The starting design was a 121-residue nanobody modelled against an Acinetobacter addiction module antidote protein. All structures and binding effects described here are computed estimates, and only experiments could confirm them.

Target sequence: MNKFDESKYINDEDSLLDYLEAIFEEADNDQNIILSGLSEVSKSIGIKKISEKTQLDRTHLYRAIKEDSNPTLSTFLKILDSLDLSLRVTRK

Starting nanobody: QVQLVESGGGLVQAGGSLRLSCAASGFTFRIIFMAWYRQAPGKEREWVAAIRVSTGKTRYADSVKGRFTISRDNAKNTVYLQMNSLKPEDTAVYYCNVPVISPDKRIADYWGQGTQVTVSA

Predicted complex (target, then binder):
């Protein structure tokens, strides 16, 4: 269907993180796919729930994950921190 | 043309079992997950279960954990939801959901038409 989900809610944190991990694996380092995945996570459980677990305010999170954005590395790392994520390097 | 076709719904007594199927066809995009959602009358659509295509890892909502099992047949590109120990509160329209990476480098969701599950007391 052409309509994007207007009531897709995954309110279990571990399931959202698994979703994001899968996006990163499939993205093959494509920035747009990664940012699209982050955008979906924020829509899925509401950015409020994520913001309550972190110190990063909601305005910075929304701005950094818009499609076609180009956040700095520092901002991207703050977003990962806000989701209780850290980087790991794996061989493709 | 992408198609998701759910089947296997019906009327069942509490304590009973049903097995839902979702057959996916026409996908030329990378499928990330195959998932089930449900929507009861007057409620918002809620997530039920998901299986990660690349690893086979499964996740469940707390309300169905231990009673429902999601599985996938890679050869048929079909996902199943085995529903055991059904309760009246499981009554809902069940939807198949398939998020993909589209050719324009975005995440796109596809949804089936839904299959009705009714659990009588």
């Amino acid at each position: 269907m052409n309509k994007f989900d207007e009531s897709k809610y995954i309110n279990d944190e571990d399931s959202l993180l698994d979703y994001l991990e899968a996006i990163f694996e499939e993205a093959d380092n494509d920035q747009n796919i990664i940012l699209s995945g982050l955008s979906e996570v924020s829509k899925s459980i509401g950015i409020k729930k994520i913001s309550e677990k972190t110190q990063l305010d909601r305005t910075h999170l929304y701005r950094a994950i818009k499609e076609d954005s180009n956040p700095t590395l520092s901002t991207f790392l703050k977003i990962l921190d806000s989701l209780d994520l850290s980087l790991r390097v794996t061989r493709k | 043309q992408v198609q998701l076709v759910e089947s296997g719904g019906g009327l069942v007594q509490a304590g009973g079992s049903l097995r839902l199927s979702c057959a996916a066809s026409g996908f030329t995009f990378r499928i990330i997950f195959m998932a089930w959602y449900r929507q009861a009358p007057g409620k918002e659509r809620e997530w039920v279960a998901a299986i990660r295509v690349s690893t086979g890892k499964t996740r469940y909502a707390d309300s169905v954990k231990g009673r429902f099992t999601i599985s996938r047949d890679n050869a048929k590109n079909t996902v199943y939801l085995q529903m055991n120990s059904l309760k009246p509160e499981d009554t809902a329209v069940y939807y198949c959901n398939v998020p993909v990476i589209s050719p324009d480098k975005r995440i796109a969701d596809y949804w089936g038409q839904g299959t009705q599950v009714t659990v009588s007391a």

Residues are numbered sequentially along each chain, without an antibody numbering scheme. The nanobody lay across an acidic, largely helical surface. In CDR1, I32 and F33 together covered target D18, Y19, A22 and I23, while R30 paired with target E26. In CDR2, R52, K57 and R59 formed salt bridges to target carboxylates. CDR3 reached target D30, I33, S36 and E40, and the framework met target K8, Y9 and S15.

## Trial 1: R30I/R59Q

The double substitution R30I/R59Q was predicted to diminish binding. Binder R30 had formed a salt bridge and a backbone hydrogen bond with target E26, and R59 had paired with target D12, D14 and D18. The variant could not be placed reliably. Losing two positive charges against an acidic surface may have hurt, but neither substitution could be blamed individually.

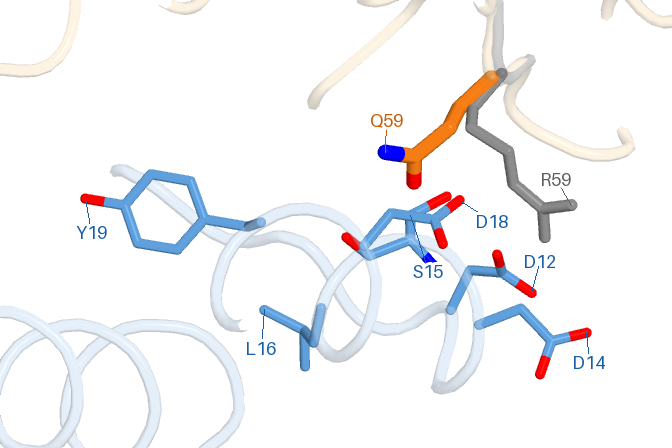
R59Q laid onto the earlier pose near target D12, D14 and D18, with the old side chain gray, the new one orange and target residues blue. The close-ups each come from a single predicted structure, whose polar contacts are dashed; the description keeps to bonds found in a majority of the models.

## Trial 2: K105S

K105S, in CDR3, left predicted binding essentially unchanged. Serine replaced the lysine's salt bridge to target D30 with a hydrogen bond and still lay against target I33. A small polar group apparently sufficed here, and the starting design remained the current lead.

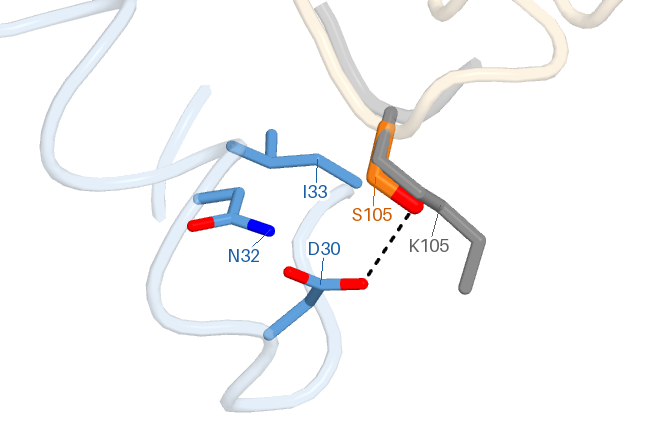
K105S with target D30, N32 and I33.

## Trial 3: R30W/R59Y

R30W/R59Y was computed to be unfavorable. Aromatic rings replaced the arginines that had engaged target E26 and the D12, D14 and D18 cluster, and again no dependable pose emerged. Rings could not reproduce those salt bridges, though which position mattered remained unresolved.

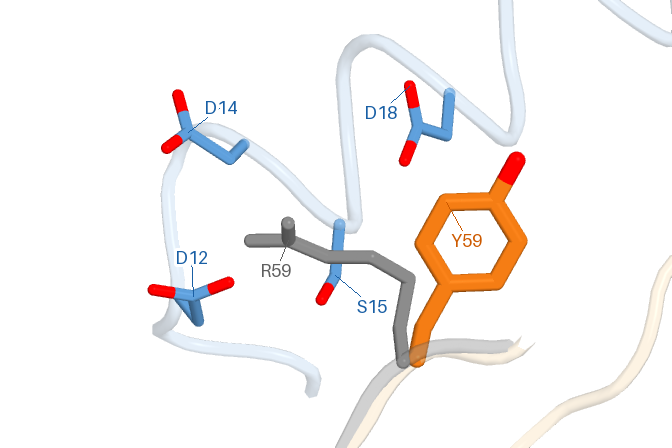
R59Y laid onto the earlier pose, near target D12, D14 and D18.

## Trial 4: K105P/I107V

With K105P/I107V in CDR3, predicted binding stayed about level. The pose shifted, and both positions gave up their contacts, including lysine's bridge to target D30 and isoleucine's packing on target I23, S36 and E40. Both now only grazed target K3, with proline also brushing target E67. New contacts elsewhere, such as binder I32 on target E26, may have compensated. The pair was not kept.

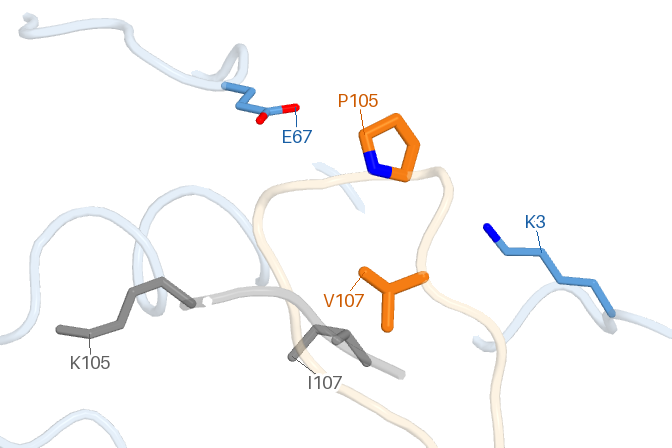
K105P/I107V near target K3 and E67, with the old binder laid onto the new pose.

## Trial 5: R30F

R30F, in CDR1, was predicted to boost binding. Phenylalanine packed against target E26 in place of arginine's polar contacts. The pose shifted, letting framework Y37 hydrogen-bond to the backbone of target Y9 and W47 rest against that residue. The gain may have come from this reseating as much as from the ring. Position 30 evidently did not require a charge, and the variant became the current lead.

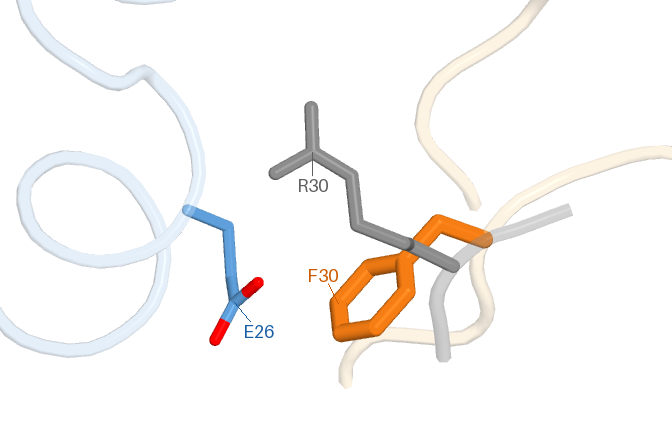
R30F beside target E26.

## Trial 6: K105R

K105R made little computed difference. Arginine kept lysine's contacts with target D30 and I33, added a salt bridge to D30 and reached target N32. These extras brought no clear return, perhaps because exposed charges are already well satisfied by water. Lysine stayed.

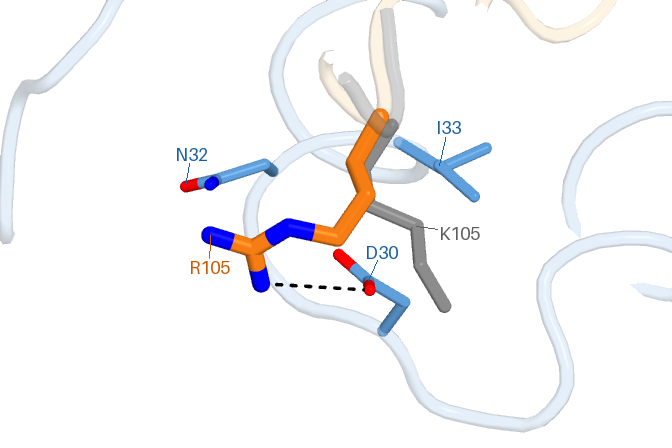
K105R with target D30, N32 and I33.

## Trial 7: S54R/P99V

Together, S54R and P99V were computed to be favorable. In CDR2, serine had scarcely reached target E26, whereas the longer, positive arginine formed a salt bridge with it, as did neighboring binder R52. In CDR3, valine lightly touched target Y19 where proline had made no lasting contact. The new charge pairing offered a plausible explanation, but neither substitution was tested alone. Both entered the current lead.

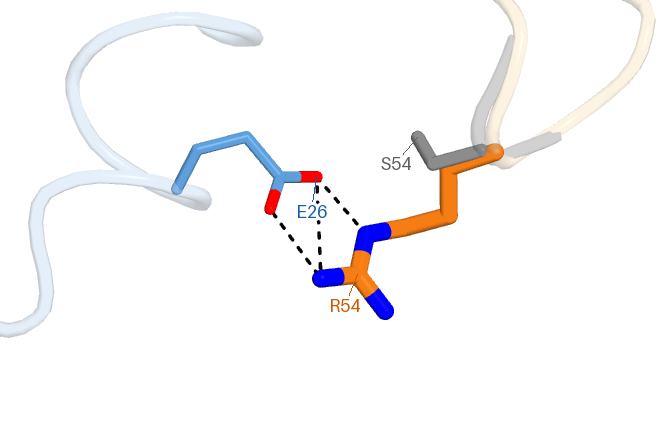
S54R beside target E26.

## Trial 8: R52W

Predicted binding was diminished by R52W in CDR2. Arginine had packed on target A22 and bridged to target E25 and E26. Tryptophan instead lay against target I10, S15, D18 and Y19 in a shifted pose, and CDR3 lost its salt bridges to target D30 and D68. The ring's packing apparently could not replace a charge that helped position the binder, so R52 stayed.

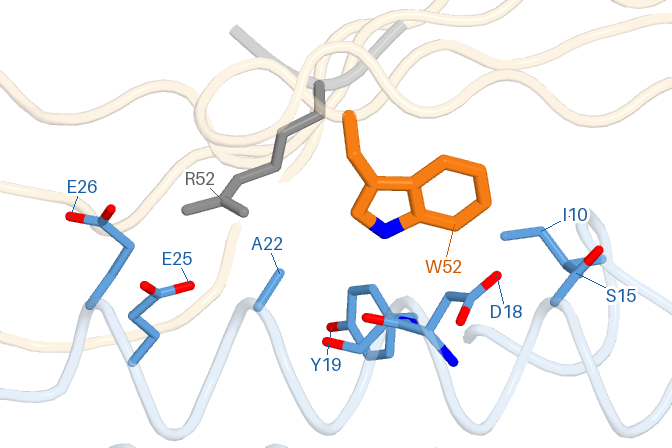
R52W among target I10, S15, D18, Y19, A22, E25 and E26.

## Trial 9: R59L

R59L was computed to be roughly neutral. Leucine gave up the salt bridge to target D18 but still packed against it, and traded contact with target D14 for Y19. In this background, nonpolar packing seemed able to substitute for the charge. The current lead kept its arginine.

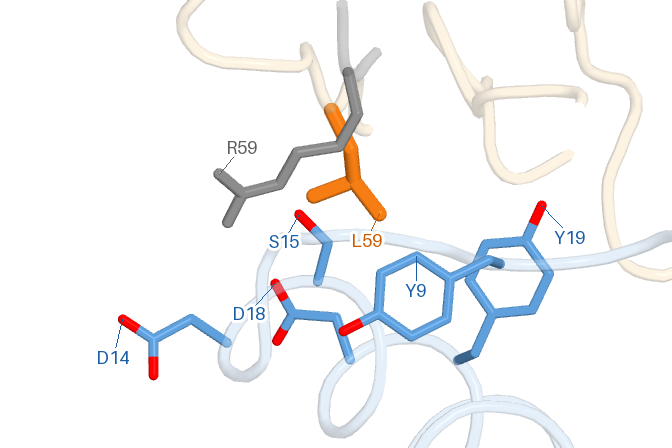
R59L near target D14, D18 and Y19.

## Trial 10: R59N/I101V

The combination R59N/I101V was predicted to diminish binding. Asparagine touched target S15 and offered target D18 a hydrogen bond instead of a salt bridge. In CDR3, the shorter valine held target I33 but lost target E26. Either loss could have contributed, and the pair was dropped.

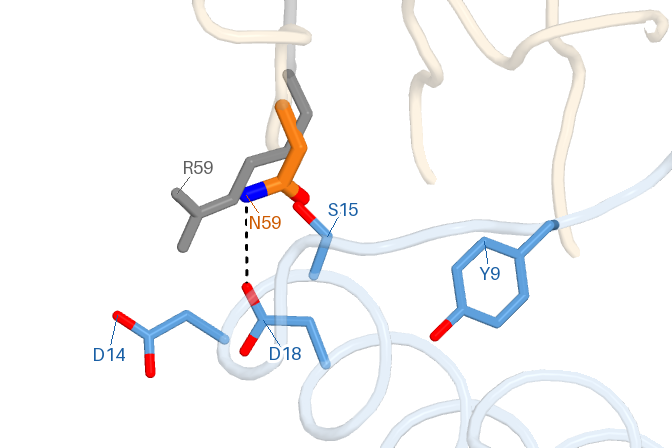
R59N near target D14, S15 and D18.

## Trial 11: I32A

I32A, in CDR1, was computed to be strongly unfavorable. Isoleucine had packed against target A22 and E26, and with alanine the binder had no trustworthy pose. Because this substitution came alone, it suggested that nonpolar bulk at position 32 helped seat the binder on the helix.

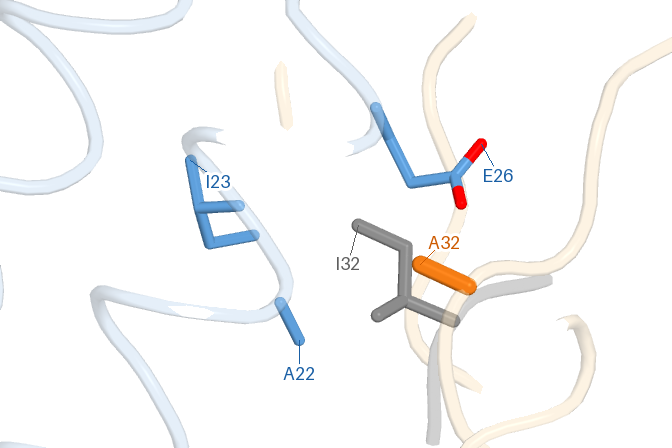
I32A near target A22, I23 and E26.

## Trial 12: I32D/I107R

I32D/I107R was predicted to diminish binding sharply. Binder I32 had covered target A22 and E26, while I107 had packed on target I23 and S36. No reliable pose remained. Burying charges at nonpolar contacts is costly, and aspartate might also have repelled target E26. Since changing position 32 alone had already done great harm, the effect of I107R remained unknown.

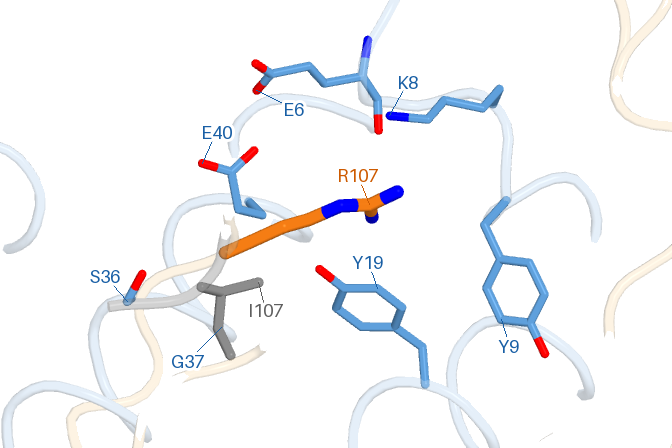
I107R laid onto the earlier pose, near target Y19, S36, G37 and E40.

## Trial 13: N97I

N97I had no appreciable effect on predicted binding. Neither asparagine nor isoleucine made a persistent target contact from the base of CDR3, so the added hydrophobicity apparently had nothing to engage. It was not carried forward.

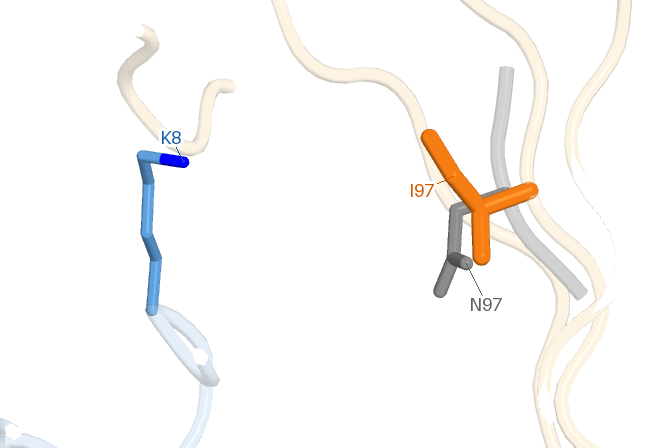
N97I with target K8.

## Trial 14: I101L/R106E

In CDR3, I101L/R106E was computed to be unfavorable. Leucine, like valine earlier, retained target I33 but lost target E26. Glutamate abolished the salt bridge from position 106 to target D68 and found no new partner. Charge reversal near an acidic target, altered packing, or both could explain the decline. The current lead stood.

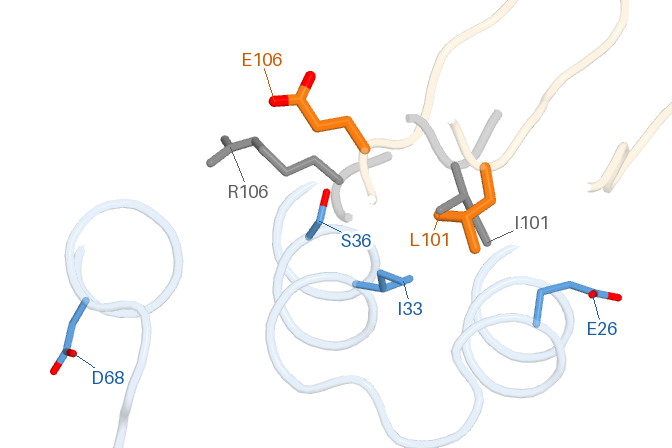
I101L/R106E with target E26, I33, S36 and D68.

## Trial 15: F33R

F33R, in CDR1, was predicted to boost binding greatly. Arginine preserved phenylalanine's packing on target Y19 and A22 and added a salt bridge to target D18. Its hydrocarbon stem and charged tip seemed well matched to a nonpolar patch bordered by an acid. Binder I32 also regained target I23, and framework R45 formed a backbone hydrogen bond with target N11, although binder K57 lost its bridge to D18. This variant became the current lead.

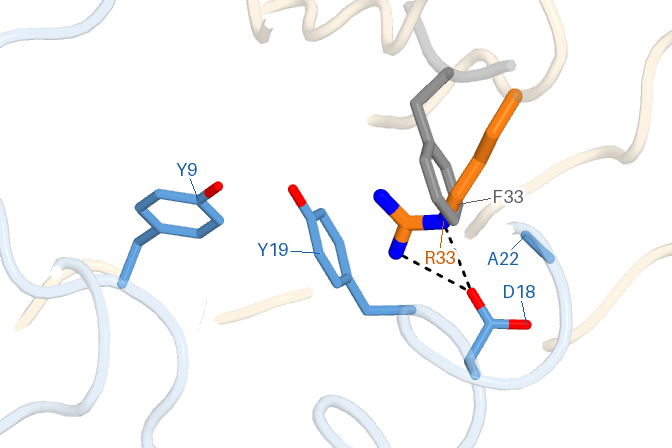
F33R with target D18, Y19 and A22.

## Trial 16: K105R/I107V

Predicted binding held steady with K105R/I107V. Arginine maintained the salt bridge to target D30. Valine lost target I33 but preserved packing on target I23, S36, G37 and E40 and the backbone hydrogen bond to S36. With most contacts intact, little change was unsurprising, and neither substitution was adopted.

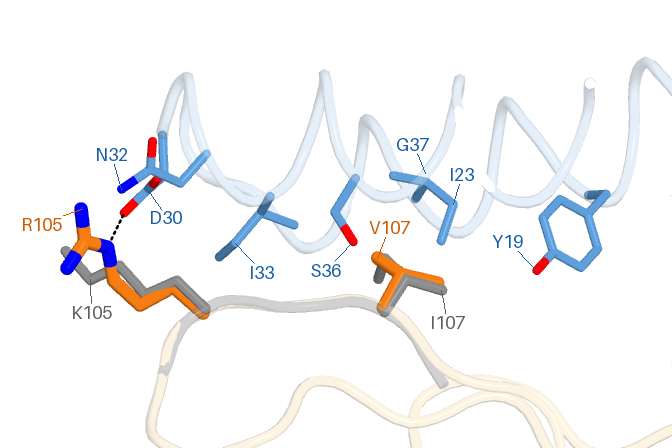
K105R/I107V with target I23, D30, I33, S36 and G37.

## What the target wants

The best design came from trial 15 and carried R30F/F33R/S54R/P99V. It was predicted to bind far better than the start, with moderate confidence in the modelled interface.

Final nanobody: QVQLVESGGGLVQAGGSLRLSCAASGFTFFIIRMAWYRQAPGKEREWVAAIRVRTGKTRYADSVKGRFTISRDNAKNTVYLQMNSLKPEDTAVYYCNVVVISPDKRIADYWGQGTQVTVSA

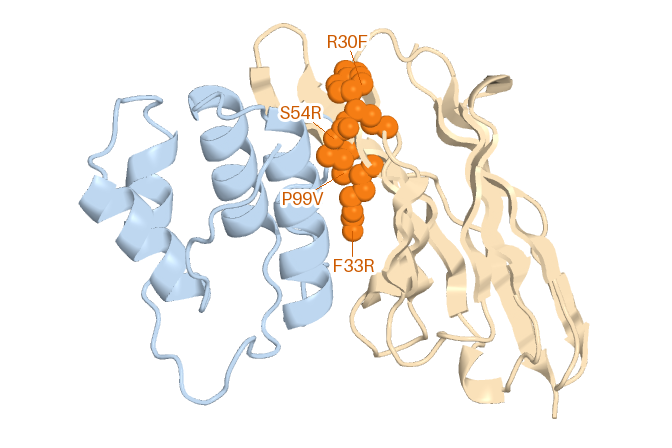
The final complex, with the target pale blue, the binder pale orange and side chains that differ from the start as orange spheres.

The predictions favored nonpolar packing on target Y19, A22 and I23, bordered by positive charges facing target D18, E21, E25 and E26. The clearest preferences were a bulky hydrophobic residue at binder position 32, arginine at 33 to combine packing with charge, and arginine at 52. Phenylalanine was favored at 30, although it made no steady contact in the final model. Binder R54 and V99 were supported only as a pair.

In CDR3, the models favored keeping I101 against target E26 and I33, R106 near target D68, and a branched nonpolar residue at 107, though none was tested alone. Positions 97 and 105 were tolerant, and 59 accepted leucine. The predictions argued against shrinking position 32 or putting tryptophan at 52 and, less conclusively, against adding acids at 32 or 106 or replacing R59 with a neutral polar residue.